The target was a DUF3077 domain-containing protein from Pseudomonas, possibly just one domain of it. Its binding site lay on helices, where hydrophobic side chains sat among many charged ones.

Target sequence: MLKITPAQPLPTVEDSLNHAVELLRCASATAYETGDHLHGTQRDLAFAVMHLIDLARGAVEKSLDRLEA

The starting binder, an antibody Fv: VH: QVQLVQSGAEVKKPGSSVKVSCKASGGDFDFGVYNWVRQAPGQGLEWMGGIIPFLDMTNYAQKFQGRVTITADKSTSTAYMELSSLRSEDTAVYYCARILQERSGPAAGMDVWGQGTTVTVSS VL: QSVLTQPPSASGTPGQRVTISCSGSSSKLRRMSVNWYQQLPGTAPKLLIYDNNKRASGVPDRFSGSKSGTSASLAISGLQSEDEADYYCAASRDKLSPVVFGGGIKLTVL

Co-folded model of the target and the binder:
């Protein structure tokens, strides 16, 4: 592919949001693995990050459902 | 292994409130996610709401919004559900349950359940 | 607004394969995670399947789940008498979002 192709379609909002969902899934798994190897407060913080990421993913997926309706 | 032990059965009059406790043991309470589900006699399961104690974040089913309050006491590893303005149709078994810990995806299965608390609302 | 519909009952004989269905009212199941619960009389529900097709710890391989379009299925192969119970499907977006339960289906093993 050339460095710039003007005829190439731009990513849709849906394409960008789907990419964000994939990144959030990976981030959640990373936070889980981090927490799973920790103890005490550090473990709690890592799992709290995991929960926040999962909630953010859910919000994005809810928006995707509205766009795709 | 996480276990959830709930408070005992209660008999209540219409218009009163009930507060059911759910004590967790054998796990890290603060980072868990705890849901409340009820089951009226001979009926199906009904989600009421949930809490993430570490974040003090709650969400409630719209049907119960304004009547239900879910809280947690991290020092005692105990979640609470309080239902106010009780009616006869609130007669049910009330369960607390913990959400499965999974490394990825939208998993929201409740893999550990309390024994249930029977609440009877009668005059 | 989502409603999950399950048939009220099903039956099978020992060794048979039984499929229990769960239908949504829209394509909303596309982005929701479906879970399956078994409830024996007088006991709390037990998680069988989570995230559409993953078995919970300790659940035998003869239980399997799938999701397609607006419906989900629980299959039980090698049916045993202890499989006689109520089965519920449930759907949600995330750990703190509303959970929609199906009405439940009573499975009888003859």

Binder residues are marked HC (heavy chain) or LC (light chain) and numbered sequentially along each chain; all others belong to the target. The structures and outcomes were computed from predictions of the interface, not measured.

When HC phenylalanine 54 to arginine and HC arginine 103 to valine went into the binder, predicted affinity held. HC Arg54 kept only target Leu45 of the ring's partners, losing Asp44 and Ala48, and HC Val103 gave up a salt bridge to Glu33. New contacts from HC Glu102 to Tyr32 and HC Ser104 to Ser28 and Met50 may have compensated. The starting design was retained.

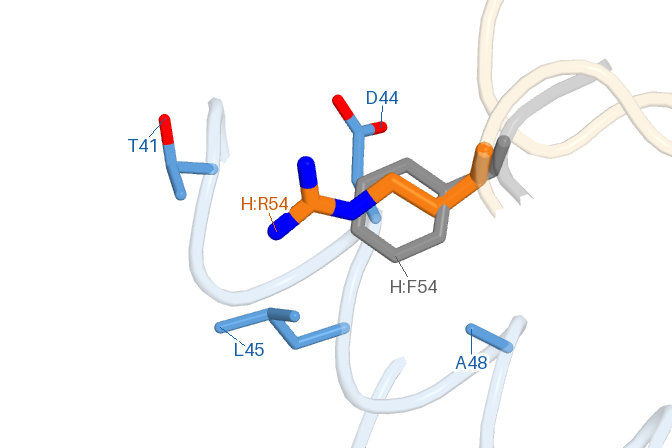
HC phenylalanine 54 to arginine, with the old side chain gray, the new one orange, and target Thr41, Asp44, Leu45 and Ala48 blue. The close-ups each come from a single predicted structure, whose polar contacts are dashed; a bond that most other predictions lack is treated as absent in the text.

In the LC arginine 93 to lysine variant, predicted recognition was poorer than in the starting design. The arginine had lain against target Lys62, paired with Asp65 and made a backbone hydrogen bond to Arg57. The variant could not be placed reliably, but positive charge alone seemed insufficient here.

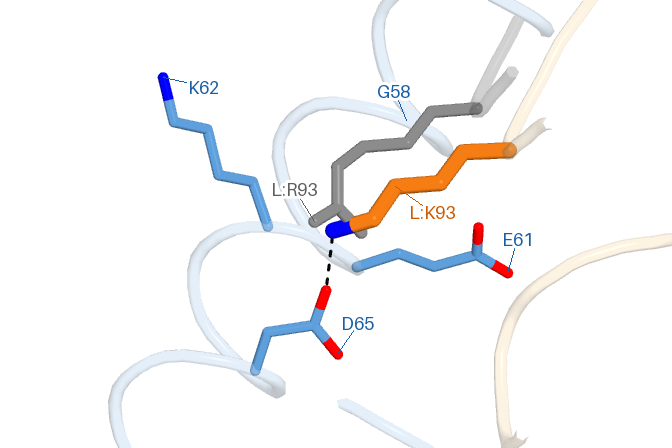
LC arginine 93 to lysine, with target Gly58, Glu61, Lys62 and Asp65.

The model suggested that LC lysine 28 to alanine with LC arginine 31 to alanine left affinity lower than before. LC Lys28 had only grazed target Asp65, whereas LC Arg31 had hydrogen-bonded to Asn18, rested on Leu64 and formed salt bridges with Asp65 and Glu68. Removing positive charge beside this acidic patch plausibly hurt, though the pose was uncertain and neither replacement was tested alone.

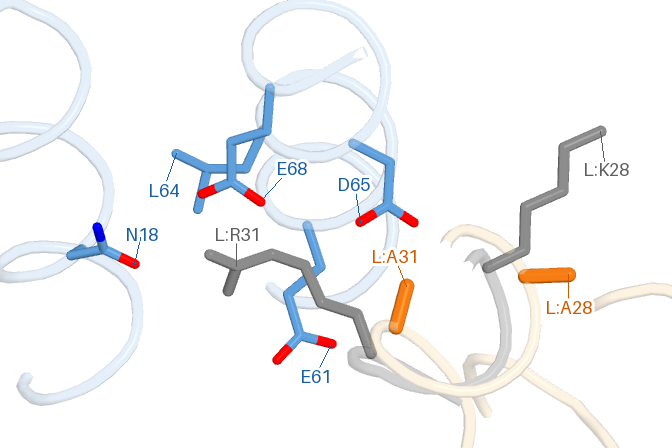
LC lysine 28 and arginine 31 to alanine, overlaid on the earlier pose, with target Asn18, Glu61, Leu64, Asp65 and Glu68.

According to the structural model, HC valine 33 to glutamine decreased binding. This CDR-H1 valine had lightly touched target His51. A longer, polar side chain may have fitted poorly, but no dependable pose emerged to show why.

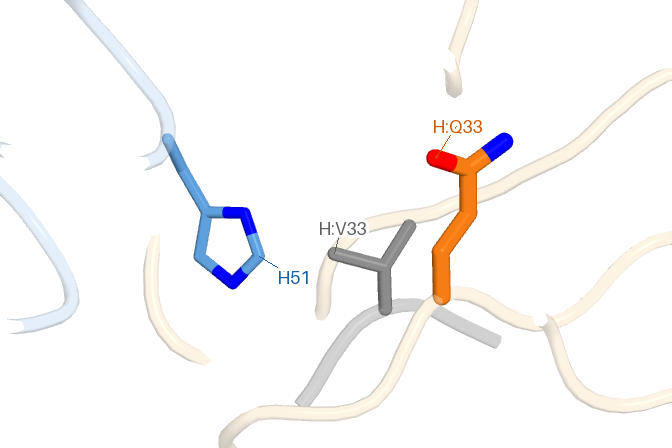
HC valine 33 to glutamine, with target His51.

The variant with HC glutamine 101 to histidine and HC arginine 103 to methionine was predicted to engage the target about as strongly as the starting design. HC His101 settled against target Phe47, where the glutamine had only brushed Met50 and His51. HC Met103 lost the arginine's contacts with Tyr32 and Glu33. Gain and loss may have cancelled, and neither replacement was kept.

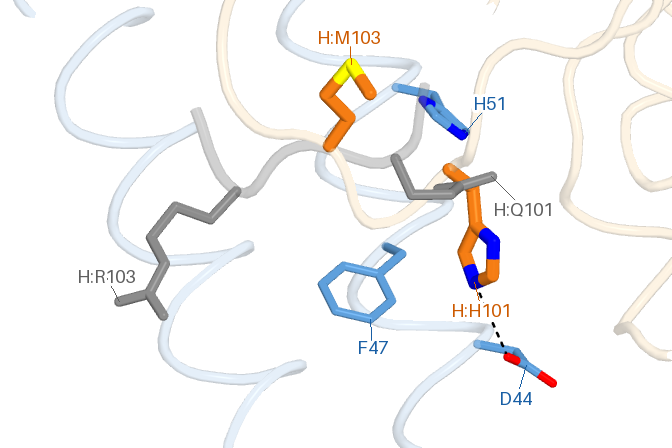
HC glutamine 101 to histidine and arginine 103 to methionine, with the old binder overlaid on the new pose beside target Asp44, Phe47 and His51.

When LC arginine 93 to tyrosine went in, predicted affinity rose sharply. The CDR-L3 tyrosine lay across target Gly58, Glu61, Lys62 and Asp65, hydrogen-bonding to Asp65 in place of the salt bridge. Glycine leaves the helix surface open, which probably suited a flat ring. Nearby, LC Arg31 switched a salt bridge from Asp65 to Glu61, LC Asp94 reached Gly58, and LC Lys95 gained a hydrogen bond to His51. This became the best design so far.

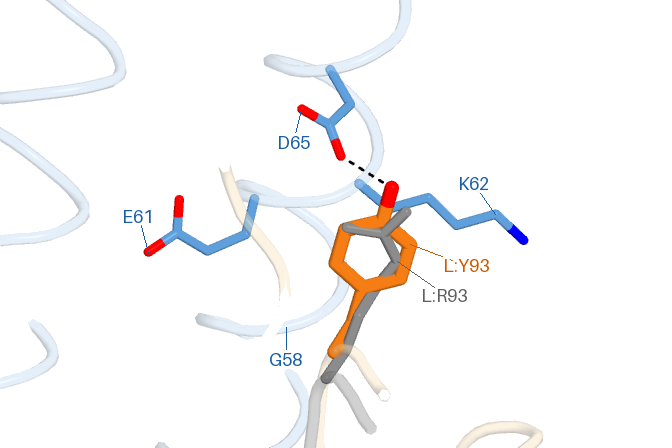
LC arginine 93 to tyrosine, with target Gly58, Glu61, Lys62 and Asp65.

The model suggested that adding HC methionine 57 to tyrosine left affinity lower. Both side chains touched target Leu55, but LC Leu96 lost its own contact with that leucine. The stiffer, bulkier ring may have disturbed packing shared between the chains.

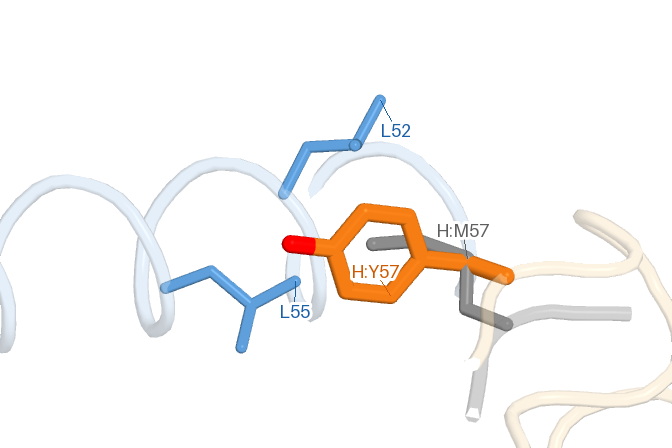
HC methionine 57 to tyrosine, with target Leu52 and Leu55.

According to the structural model, HC isoleucine 52 to valine decreased binding. Valine still met target His51, but the hydrogen bond from LC Lys95 to that histidine disappeared. Isoleucine's extra carbon perhaps helped position the histidine ring.

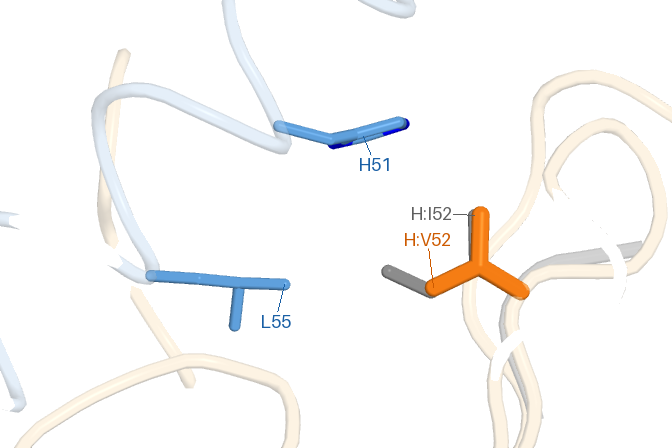
HC isoleucine 52 to valine, with target His51 and Leu55.

The HC proline 106 to asparagine variant was predicted to engage the target more strongly than the best design so far. The proline had rested on target Arg57. Asparagine hydrogen-bonded to Arg25, while HC Gly105 gained a backbone hydrogen bond to Arg57. A more flexible, polar CDR-H3 probably suited these arginines, and the replacement was carried forward.

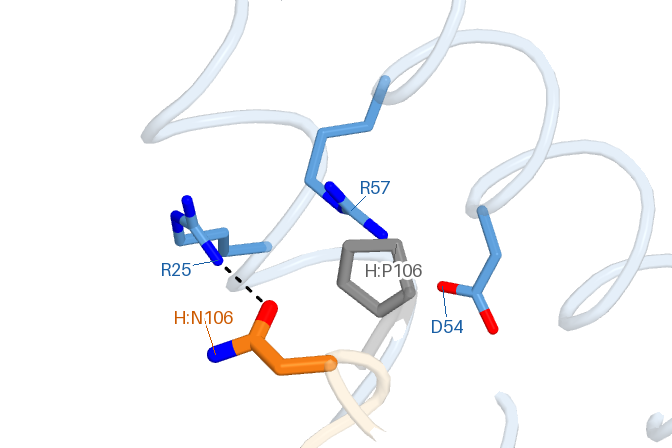
HC proline 106 to asparagine, with target Arg25, Asp54 and Arg57.

When HC aspartate 28 to glutamate was introduced, computed affinity stayed about level. Either acid formed a salt bridge with target Arg43, and the longer one sat near the like charge of Asp44. Extra reach apparently offered nothing, so aspartate stayed.

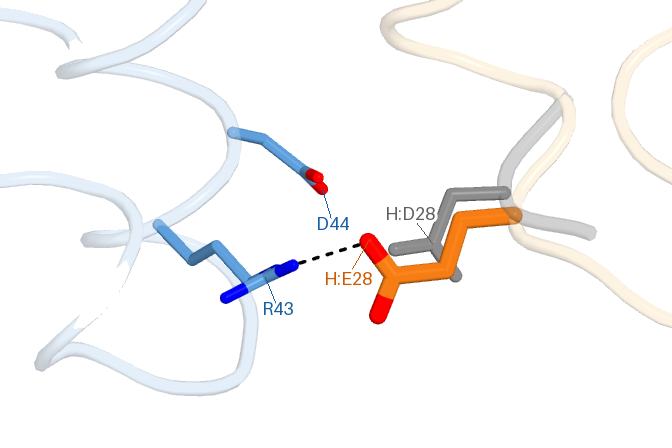
HC aspartate 28 to glutamate, with target Arg43 and Asp44.

In the variant with HC glutamate 102 to methionine and LC aspartate 94 to leucine, predicted recognition was far poorer than in the best design so far. HC 102 skimmed target Tyr32 either way, while LC 94 moved from Leu55 and Gly58 to Asp54 and Arg57. Despite some new packing elsewhere, HC Phe54 left Leu45, HC Arg103 lost packing with Glu33, and HC Asn106 lost its bond to Arg25. This suggested a broad shift, attributable to neither replacement alone.

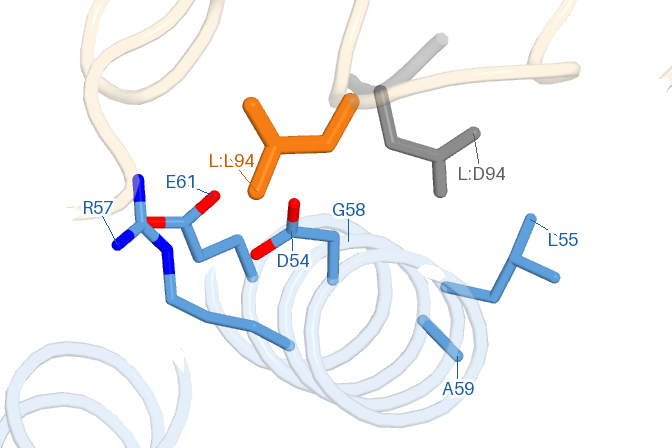
LC aspartate 94 to leucine, with target Asp54, Leu55, Arg57 and Gly58.

The model suggested that HC glycine 105 to proline left affinity lower than before. Proline leaned on target Arg25 but gave up the backbone hydrogen bond to Arg57, and HC Arg103 lost packing with Glu33. The loop probably needed glycine's freedom.

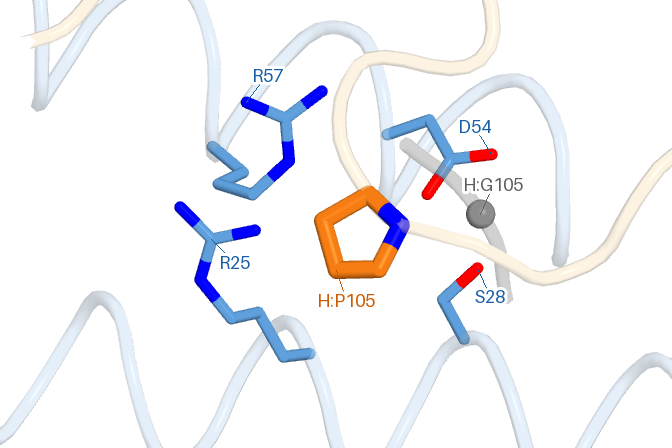
HC glycine 105 to proline, with target Arg25, Ser28, Asp54 and Arg57.

According to the structural model, HC aspartate 30 to asparagine with HC phenylalanine 31 to asparagine increased binding. The first removed a negative charge beside target Asp44. The second added a hydrogen bond to Asp44 while preserving the Phe47 contact and the backbone bond to His51. Either or both could explain the gain, which came even though HC Asn106 lost its bond to Arg25. Both joined the best design so far.

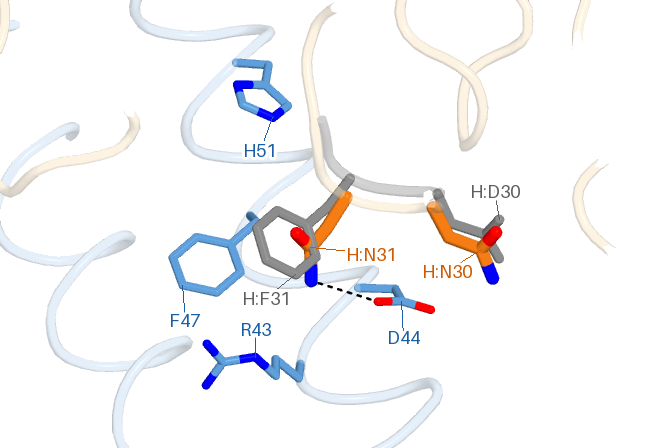
HC aspartate 30 and phenylalanine 31 to asparagine, with target Arg43, Asp44, Phe47 and His51.

The variant with HC arginine 103 to glycine and LC leucine 96 to glutamate was predicted to engage the target less strongly than that design. Glycine gave up packing against target Ala29 and Tyr32 and the Glu33 salt bridge. Glutamate kept the leucine's Leu55 contact and hydrogen-bonded to His51, but brought negative charge near Asp54. Lost packing, repulsion or both may have been responsible.

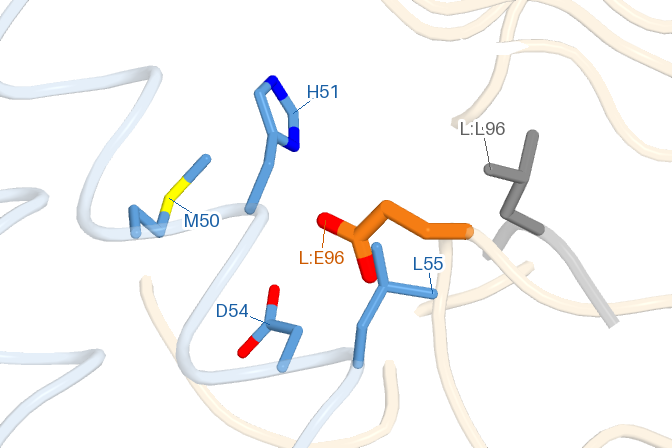
LC leucine 96 to glutamate, with target Met50, His51, Asp54 and Leu55.

When HC leucine 55 to isoleucine and HC asparagine 106 to arginine went in, predicted affinity held. HC Ile55 kept target Leu52 but lost Ala48. HC Arg106 traded a hydrogen bond to Arg57 for a salt bridge with Glu61, lying against the like-charged Arg25 and Arg57, while LC Arg31 switched its bridge from Glu61 to Asp65. The exchanges seemed to balance, and neither replacement was kept.

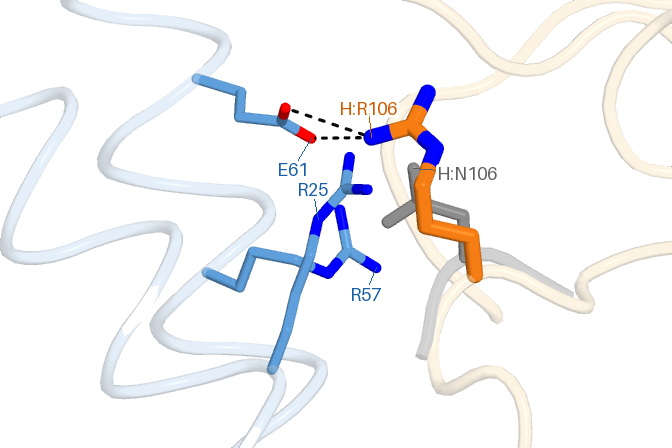
HC asparagine 106 to arginine, with target Arg25, Arg57 and Glu61.

In the variant with HC aspartate 28 to glycine and LC aspartate 94 to glycine, modelled recognition was poorer than in the best design so far. HC 28 lost its salt bridge to target Arg43, LC 94 came away from Leu55 and Gly58, and LC Leu96 also left Leu55. Either missing side chain could have mattered.

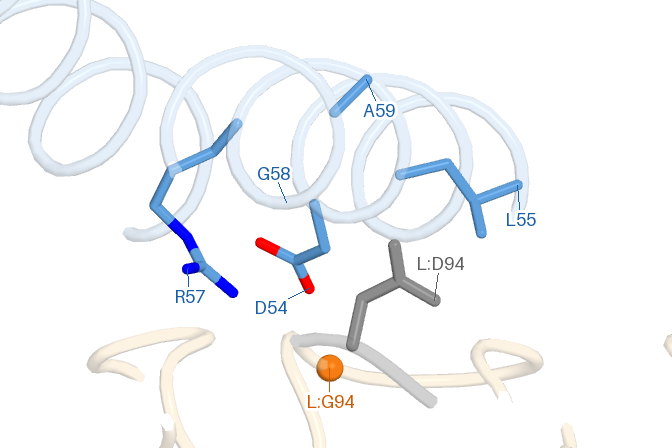
LC aspartate 94 to glycine, with target Asp54, Leu55, Arg57 and Gly58.

The overall best design combined LC Tyr93 with HC Asn30, Asn31 and Asn106. It was predicted to bind far better than the start, with a confidently modelled interface.

Its sequence: VH: QVQLVQSGAEVKKPGSSVKVSCKASGGDFNNGVYNWVRQAPGQGLEWMGGIIPFLDMTNYAQKFQGRVTITADKSTSTAYMELSSLRSEDTAVYYCARILQERSGNAAGMDVWGQGTTVTVSS VL: QSVLTQPPSASGTPGQRVTISCSGSSSKLRRMSVNWYQQLPGTAPKLLIYDNNKRASGVPDRFSGSKSGTSASLAISGLQSEDEADYYCAASYDKLSPVVFGGGIKLTVL

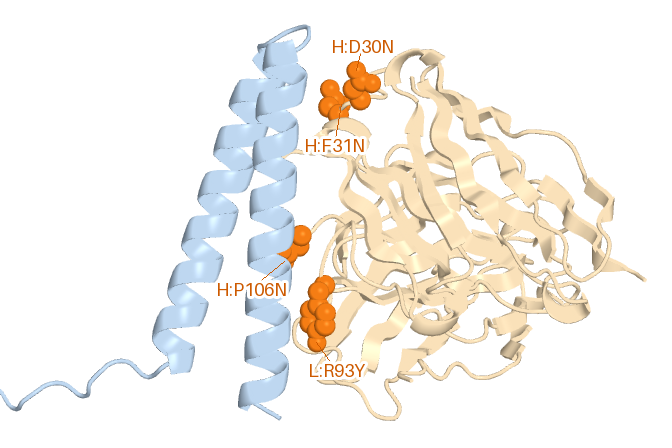
The final complex, with the target pale blue, the binder pale orange and side chains that differ from the start as orange spheres.

The predictions most clearly favored tyrosine at LC 93, covering the target helix from Gly58 to Asp65, alongside a basic CDR-L1 with LC Arg31 facing Glu61 and Glu68. They also favored neutral amides at HC 30 and 31 near Asp44, an acid of either length at HC 28 opposite Arg43, and HC Gly105 followed by a polar residue near Arg25 and Arg57. Around target His51 and Leu55, they preferred the existing hydrophobic HC Val33, Ile52 and Met57.

They disfavored lysine at LC 93, proline at HC 105 or 106, and the size changes tried around that hydrophobic center. On the weaker evidence of paired replacements, they also favored keeping LC Asp94 and avoiding an acid at LC 96 beside target Asp54.